Engineer: The target is a RelE/ParE family toxin from an Actinomycetes type II toxin-antitoxin system: MTAFARVVLPAHVREQIKAVTDPAVLKAVVQALMMIEENLEFGVPLGTNDVTGDLRGCRKVYVDAPGPDKPRYRLVYWLSPSEAMPRKARVLAFGERRGLRAYDLAVGSYNADRLSQGQPPVEQLSDAELGLTD

The starting design is a 94-residue minibinder: QQTAFSEFANKFEKLIRRPKRIDEDEDDEESRSNFLFLLRLVLAFFISMLEELKDSPPGDGDGGDPPDLPPDDLDRLRRIIDEIERILDEFEDQ

Predicted structure:
Amino acid sequence: MTAFARVVLPAHVREQIKAVTDPAVLKAVVQALMMIEENLEFGVPLGTNDVTGDLRGCRKVYVDAPGPDKPRYRLVYWLSPSEAMPRKARVLAFGERRGLRAYDLAVGSYNADRLSQGQPPVEQLSDAELGLTD
Amino acid sequence: QQTAFSEFANKFEKLIRRPKRIDEDEDDEESRSNFLFLLRLVLAFFISMLEELKDSPPGDGDGGDPPDLPPDDLDRLRRIIDEIERILDEFEDQ
């Protein structure tokens, strides 16, 4: 009933997803993308980390087939233009959870993607300006 | 009764019939491109499932249990694959 966010997969993210050969992981990716579109609160909000950088306004979802081990993959996206007006869920990275790879990829592309959508770099905005409420 | 396959198939059919947002442009190349990419991912998954049912020997333990589909779900799987292939054929996919 409320607005939902359309998932956007840029070419580099599509290549990251295509590198996965396990069909059960690919099924989990499709399911995660559908959940992101259906439920604006599905992903876990991210923040600033001294090691990886500023991902405020982004969210993550763990991705793997069901099982007893921790999920192998992480998908990082942001709600464009903001959390307060979530028109699109723009995916920044998909990669292995170990080694913070998905976060590094996301930080590397986040501000360029924000600029492409008419938004200033994340470092220039307060939490309130990013649409993040306490 | 609903199976894991049936639940995923229902979600897939919801994906192809999802409602347009009032502010969404029908000619949005970005949205069309994302949709086609998702269809190709789903097709690869469903073809892999069908091939395991038809061609794989039982009980090898090579990376997952063989699917155990009731006959109605198998027919639905075949129809979904045919539908996706028809949609992709209607679009230039490369």

How does it sit?

Analyst: All structures and binding outcomes here are computed predictions, not measurements. On binder helix 1, Phe8 and Lys11 rest against the target helix around Met34, while Arg18, Asp23 and Glu24 form salt bridges with target Glu37, Arg87 and Arg6, respectively. On binder helix 2, Glu30 pairs with target Lys88 and Arg90, and Asn34 hydrogen-bonds to the target backbone. Binder Phe37, Leu41, Val42 and Phe45 cover a surface that includes target Leu9, Ile17, Lys27 and Val30.

Engineer: Is binder Arg21 to Trp an upgrade over this parent?

Analyst: No, it's a predicted downgrade. Arg21 hydrogen-bonds to the backbone of target Phe4 and Arg87, despite the latter's like charge. Tryptophan probably cannot reproduce those bonds, though the candidate has no reliable pose to inspect.

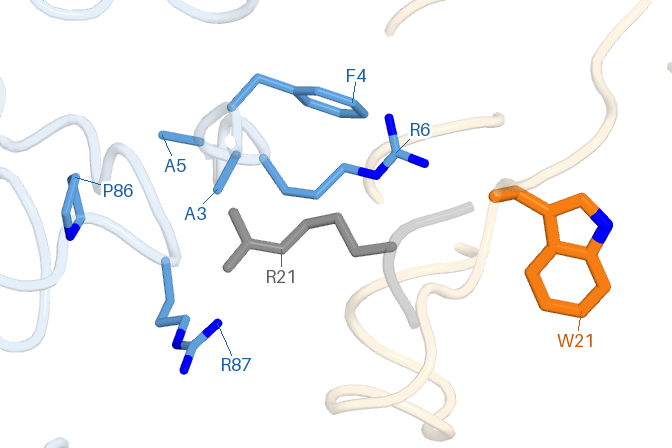
Arg21 to Trp, overlaid on the parent's pose near target Phe4 and Arg87, with the old side chain gray, the new one orange and target residues blue. In every panel, a dashed line is a polar contact in that particular model; the text counts only contacts that most of the models share.

Engineer: Will Pro19 to Val let the binder engage more strongly?

Analyst: No, less strongly, as modelled. Binder Pro19 makes a backbone hydrogen bond to target Arg6. Valine may alter the local backbone shape, but this candidate's placement is too uncertain to tell.

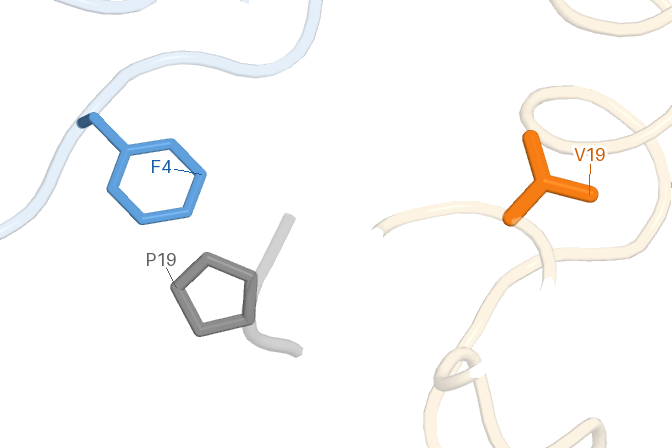
Pro19 to Val, overlaid on the parent's pose beside target Phe4.

Engineer: Asp23 to Glu: good idea or bad idea?

Analyst: Bad idea; predicted binding drops. Binder Asp23 pairs with target Arg87. Glutamate keeps the charge but is longer, so reach may matter, although no dependable pose emerges. The starting design remains the parent.

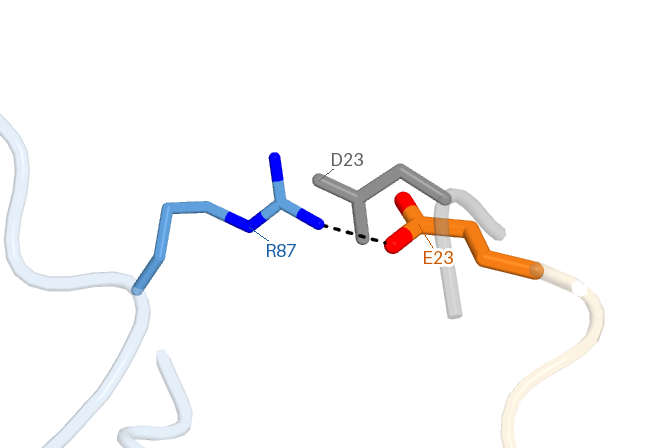
Asp23 to Glu beside target Arg87.

Engineer: Describe what Leu15 to Phe does to predicted affinity.

Analyst: Predicted affinity rises. Leu15, on binder helix 1, only grazes target Met34, whereas phenylalanine lies against both Met34 and Glu37. Binder Leu38 also gains contact with target Leu33. The larger ring plausibly fills space that leucine leaves open. This candidate becomes the parent.

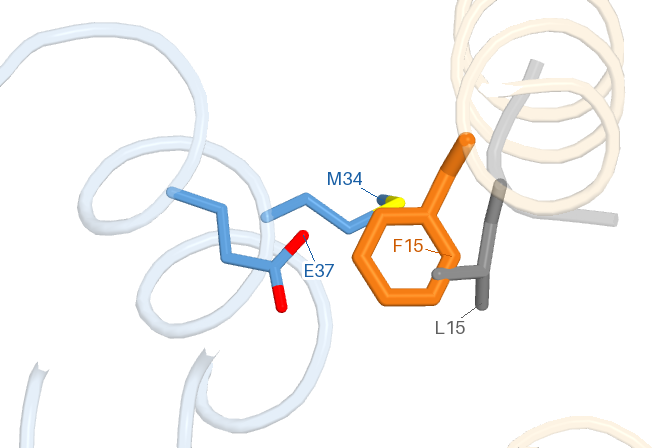
Leu15 to Phe beside target Met34 and Glu37.

Engineer: Is Arg18 to Lys an upgrade over that parent?

Analyst: No, the prediction is a downgrade. Lysine keeps the salt bridge to target Glu37 and trades the like-charged target Arg6 for Phe4. However, binder Lys11, Glu24 and Leu38 lose their respective contacts with target Met34, Arg6 and Leu33, which may outweigh any relief from repulsion.

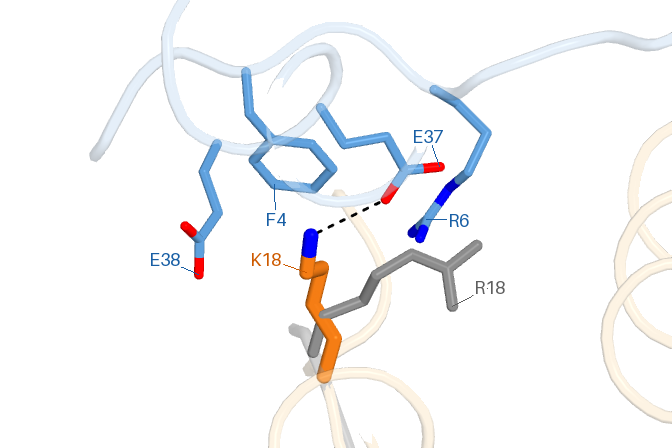
Arg18 to Lys among target Phe4, Arg6, Glu37 and Glu38.

Engineer: Will Phe91 to Val make the binder engage more strongly?

Analyst: No, it's expected to bind about as strongly. The position is on binder helix 3, and neither side chain has lasting contact with the target. The parent stays.

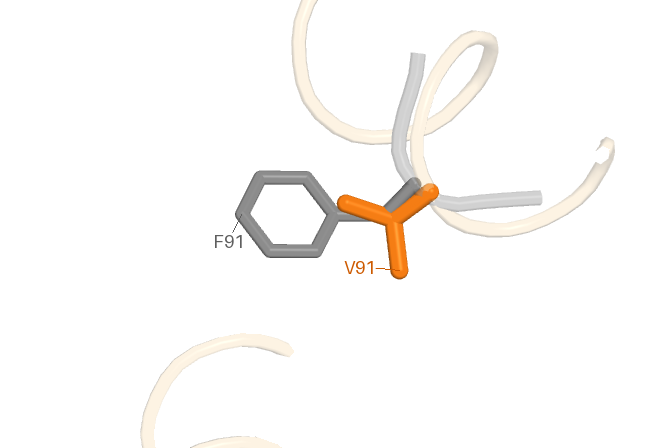
Phe91 to Val, with no target residue close enough to draw.

Engineer: Is Phe45 to Trp a good idea or a bad one?

Analyst: Neither, really. Modelled binding holds steady. Either ring on binder helix 2 leans on target Lys27, so the added bulk finds no new partner, and binder Leu38 loses target Leu33. The change is not kept.

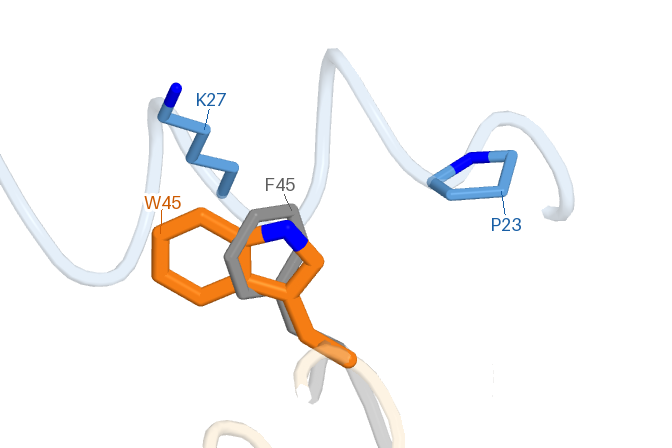
Phe45 to Trp near target Pro23 and Lys27.

Engineer: What happens to affinity with Phe8 to Met?

Analyst: It's predicted to rise. Methionine keeps target Gln31 and Met34 but gives up Lys27 and Val30. Meanwhile, binder Phe45 gains target Val30 and Gln31, binder Leu38 reaches target Val7, and binder Arg18 no longer crowds the positive target Arg6. A flexible side chain may let its neighbours settle better. This is the new parent.

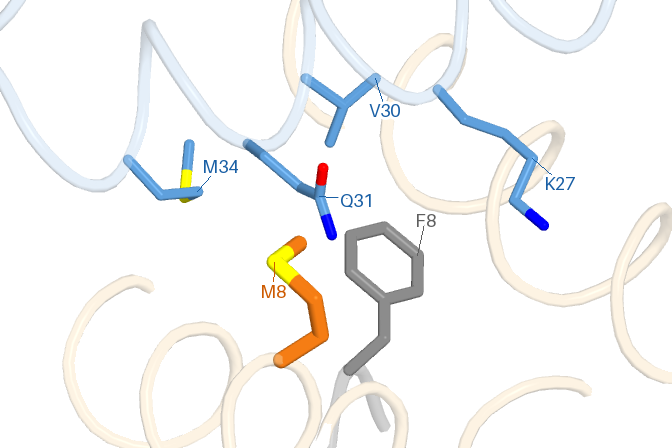
Phe8 to Met beside target Lys27, Val30, Gln31 and Met34.

Engineer: Are Pro19 to His and Phe45 to Val together an upgrade?

Analyst: Yes, a large predicted upgrade. In the parent, Pro19 just brushes target Phe4; histidine sits against target Val7 and Glu37 and hydrogen-bonds to that glutamate. Binder Val45 keeps target Lys27 and exchanges Val30 and Gln31 for Leu26.

The pose shifts, bringing binder Phe12 onto target Val30, Gln31 and Met34, while binder Lys11 loses a salt bridge to target Glu38. The new hydrogen bond and the repacking could both help, but neither change can be credited alone. Both carry forward.

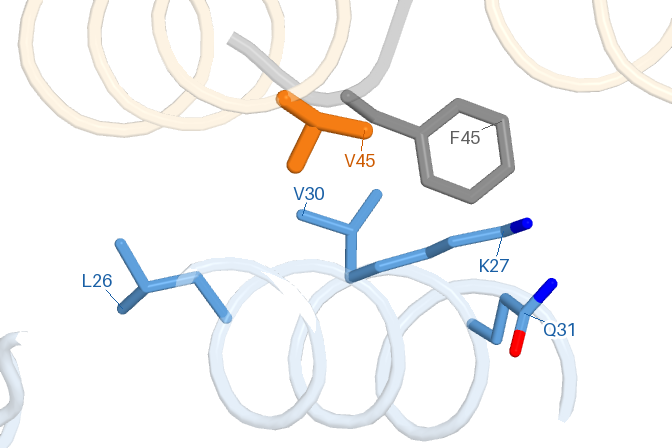
Phe45 to Val beside target Leu26, Lys27, Val30 and Gln31.

Engineer: Will Ile47 to Asn with Glu90 to Arg strengthen engagement?

Analyst: No, computed binding is about as strong. These positions, on binder helices 2 and 3, have no persistent target partner before or after. Neither change is kept.

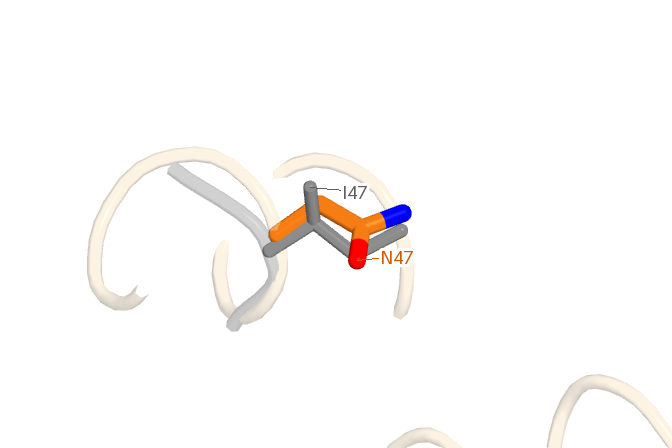
Ile47 to Asn, with no target residue near enough to show.

Engineer: Arg18 to Lys plus Asn34 to Gly: good idea or bad?

Analyst: Bad idea; binding is predicted to drop. Binder Lys18 still touches target Phe4 but lacks arginine's salt bridge to Glu37. Binder Gly34 loses asparagine's hydrogen bonds to the backbone of target Val7 and Leu9. Either loss could matter, and this candidate cannot separate them.

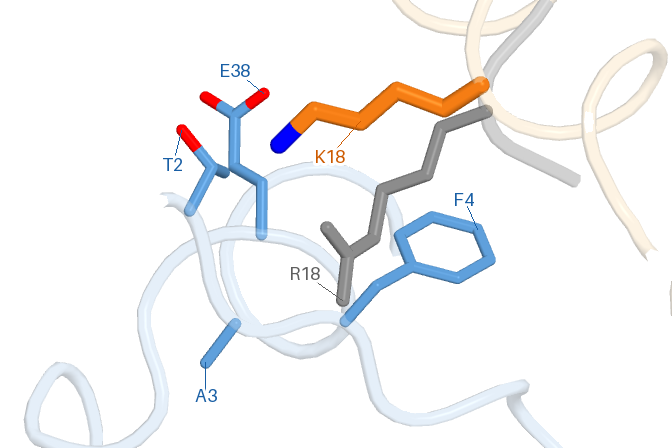
Arg18 to Lys near target Phe4 and Glu38, with the old binder overlaid on the new pose.

Engineer: Describe the effect of Asn34 to Gly alone.

Analyst: Predicted affinity falls. Without the amide side chain, those backbone hydrogen bonds and the packing against target Val8 disappear. The pose moves, and binder Met8 replaces Phe12 against target Val30 and Gln31. This suggests that asparagine anchors helix 2 to the target strand, though glycine may also loosen the helix. The parent keeps Asn34.

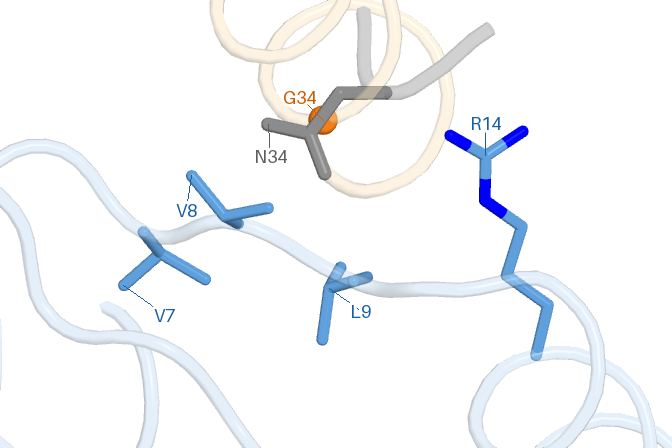
Asn34 to Gly beside target Val7, Val8, Leu9 and Arg14.

Engineer: Is Asp72 to Leu an upgrade?

Analyst: No, it's a sideways move in the predictions. Neither residue holds a target contact from this spot on binder helix 3, so the added hydrophobic surface apparently has nothing to meet. The parent is unchanged.

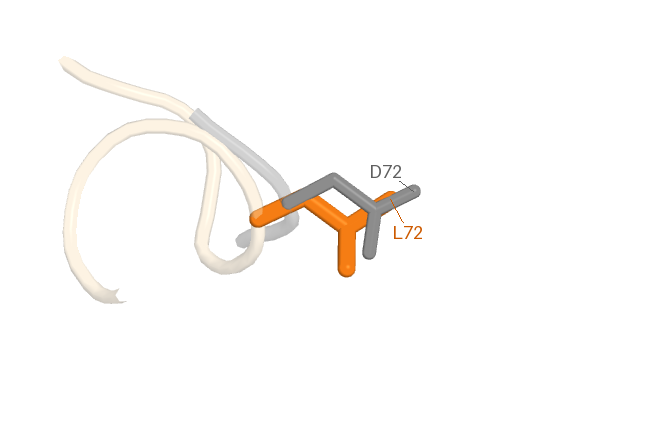
Asp72 to Leu, with no target residue within drawing range.

Engineer: Will Ile22 to Val and Phe37 to Trp let it engage more strongly?

Analyst: No, less strongly, by prediction. Binder residue 22 still meets target Arg6, and residue 37 still covers target Leu9, Arg14, Ile17 and Lys18, so their own contacts don't explain it. Elsewhere, binder Ser33 gains a hydrogen bond to target Arg14, but binder Phe12, Phe15 and Leu41 lose target Gln31, Val30 and Ile17, respectively. Looser packing may be the cost, from either change or both.

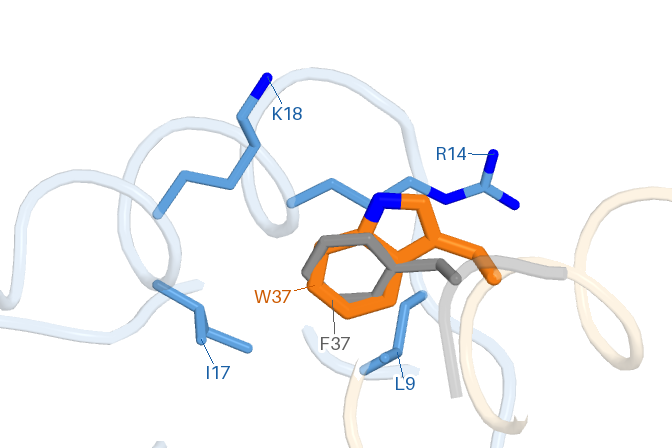
Phe37 to Trp among target Leu9, Arg14, Ile17 and Lys18.

Engineer: Lys11 to Leu with Glu30 to Ser: good idea or bad idea?

Analyst: Bad idea; modelled binding drops. Binder Leu11 keeps target Met34 and adds Met35, but binder Ser30 loses the salt bridges to target Lys88 and Arg90 and the contact with Val8. The pose also shifts. Putting a short, neutral residue opposite that basic patch is a plausible cause, though neither change appears alone.

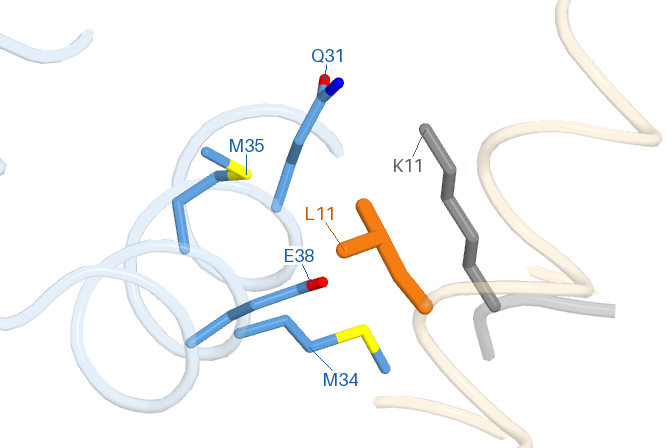
Lys11 to Leu near target Gln31, Met34, Met35 and Glu38.

Engineer: How does affinity respond to Val45 to Lys?

Analyst: Predicted affinity falls sharply. Valine nestles against target Leu26 and Lys27, while lysine retains only Lys27. Binder Phe15 also loses target Val7 and Val30. A positive charge probably suits this site poorly, with a leucine and another lysine as neighbours. Valine stays.

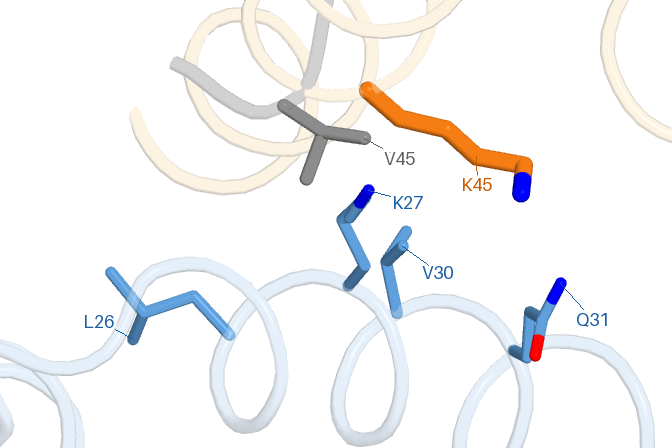
Val45 to Lys beside target Leu26, Lys27, Val30 and Gln31.

Engineer: Is Gln1 to Gly an upgrade over the parent?

Analyst: No, it's predicted to be a sideways move. The binder's first residue has no stable target contact in either form. Binder Phe15 loses target Val7 without evident cost, and the parent stands.

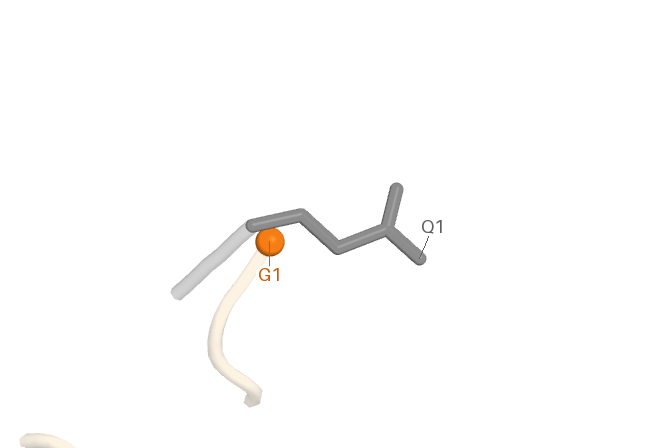
Gln1 to Gly, with no target residue close enough to appear.

Engineer: Which design comes out best overall?

Analyst: The one carrying Phe8 to Met, Leu15 to Phe, Pro19 to His and Phe45 to Val: QQTAFSEMANKFEKFIRRHKRIDEDEDDEESRSNFLFLLRLVLAVFISMLEELKDSPPGDGDGGDPPDLPPDDLDRLRRIIDEIERILDEFEDQ

Its predicted binding is far better than the starting design's, and its interface is modelled with confidence.

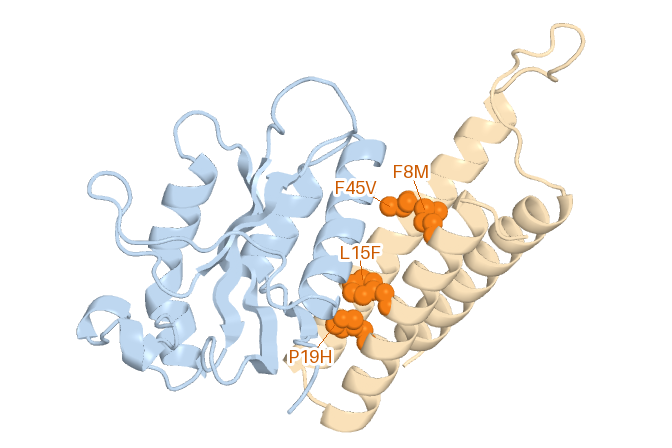
The final complex, with the target pale blue, the binder pale orange and side chains that differ from the start as orange spheres.

Engineer: What does this target want from a binder?

Analyst: The predictions favor a hydrophobic face across two helices, edged with polar anchors. On helix 1, aromatic Phe12 and Phe15 cover target Val30 and Met34, and flexible methionine is preferred to phenylalanine at position 8. On helix 2, Phe37, Leu38, Leu41, Val42 and Val45 line target Leu9, Ile17, Leu26 and Val30. Position 45 appears to want a nonpolar side chain, with valine's advantage seen only alongside His19.

For anchors, they favor binder Arg18 and His19 facing target Glu37, an acid at binder position 30 facing target Lys88 and Arg90, and the amide of binder Asn34 bonding to the target backbone.

They disfavor lysine at binder positions 18 and especially 45, glycine at 34 and, in the starting design, Val19, Trp21 or Glu23. The binder pairs Val22 with Trp37 and Leu11 with Ser30 also fare worse. Changes away from the interface, including those on helix 3, offer no predicted gain.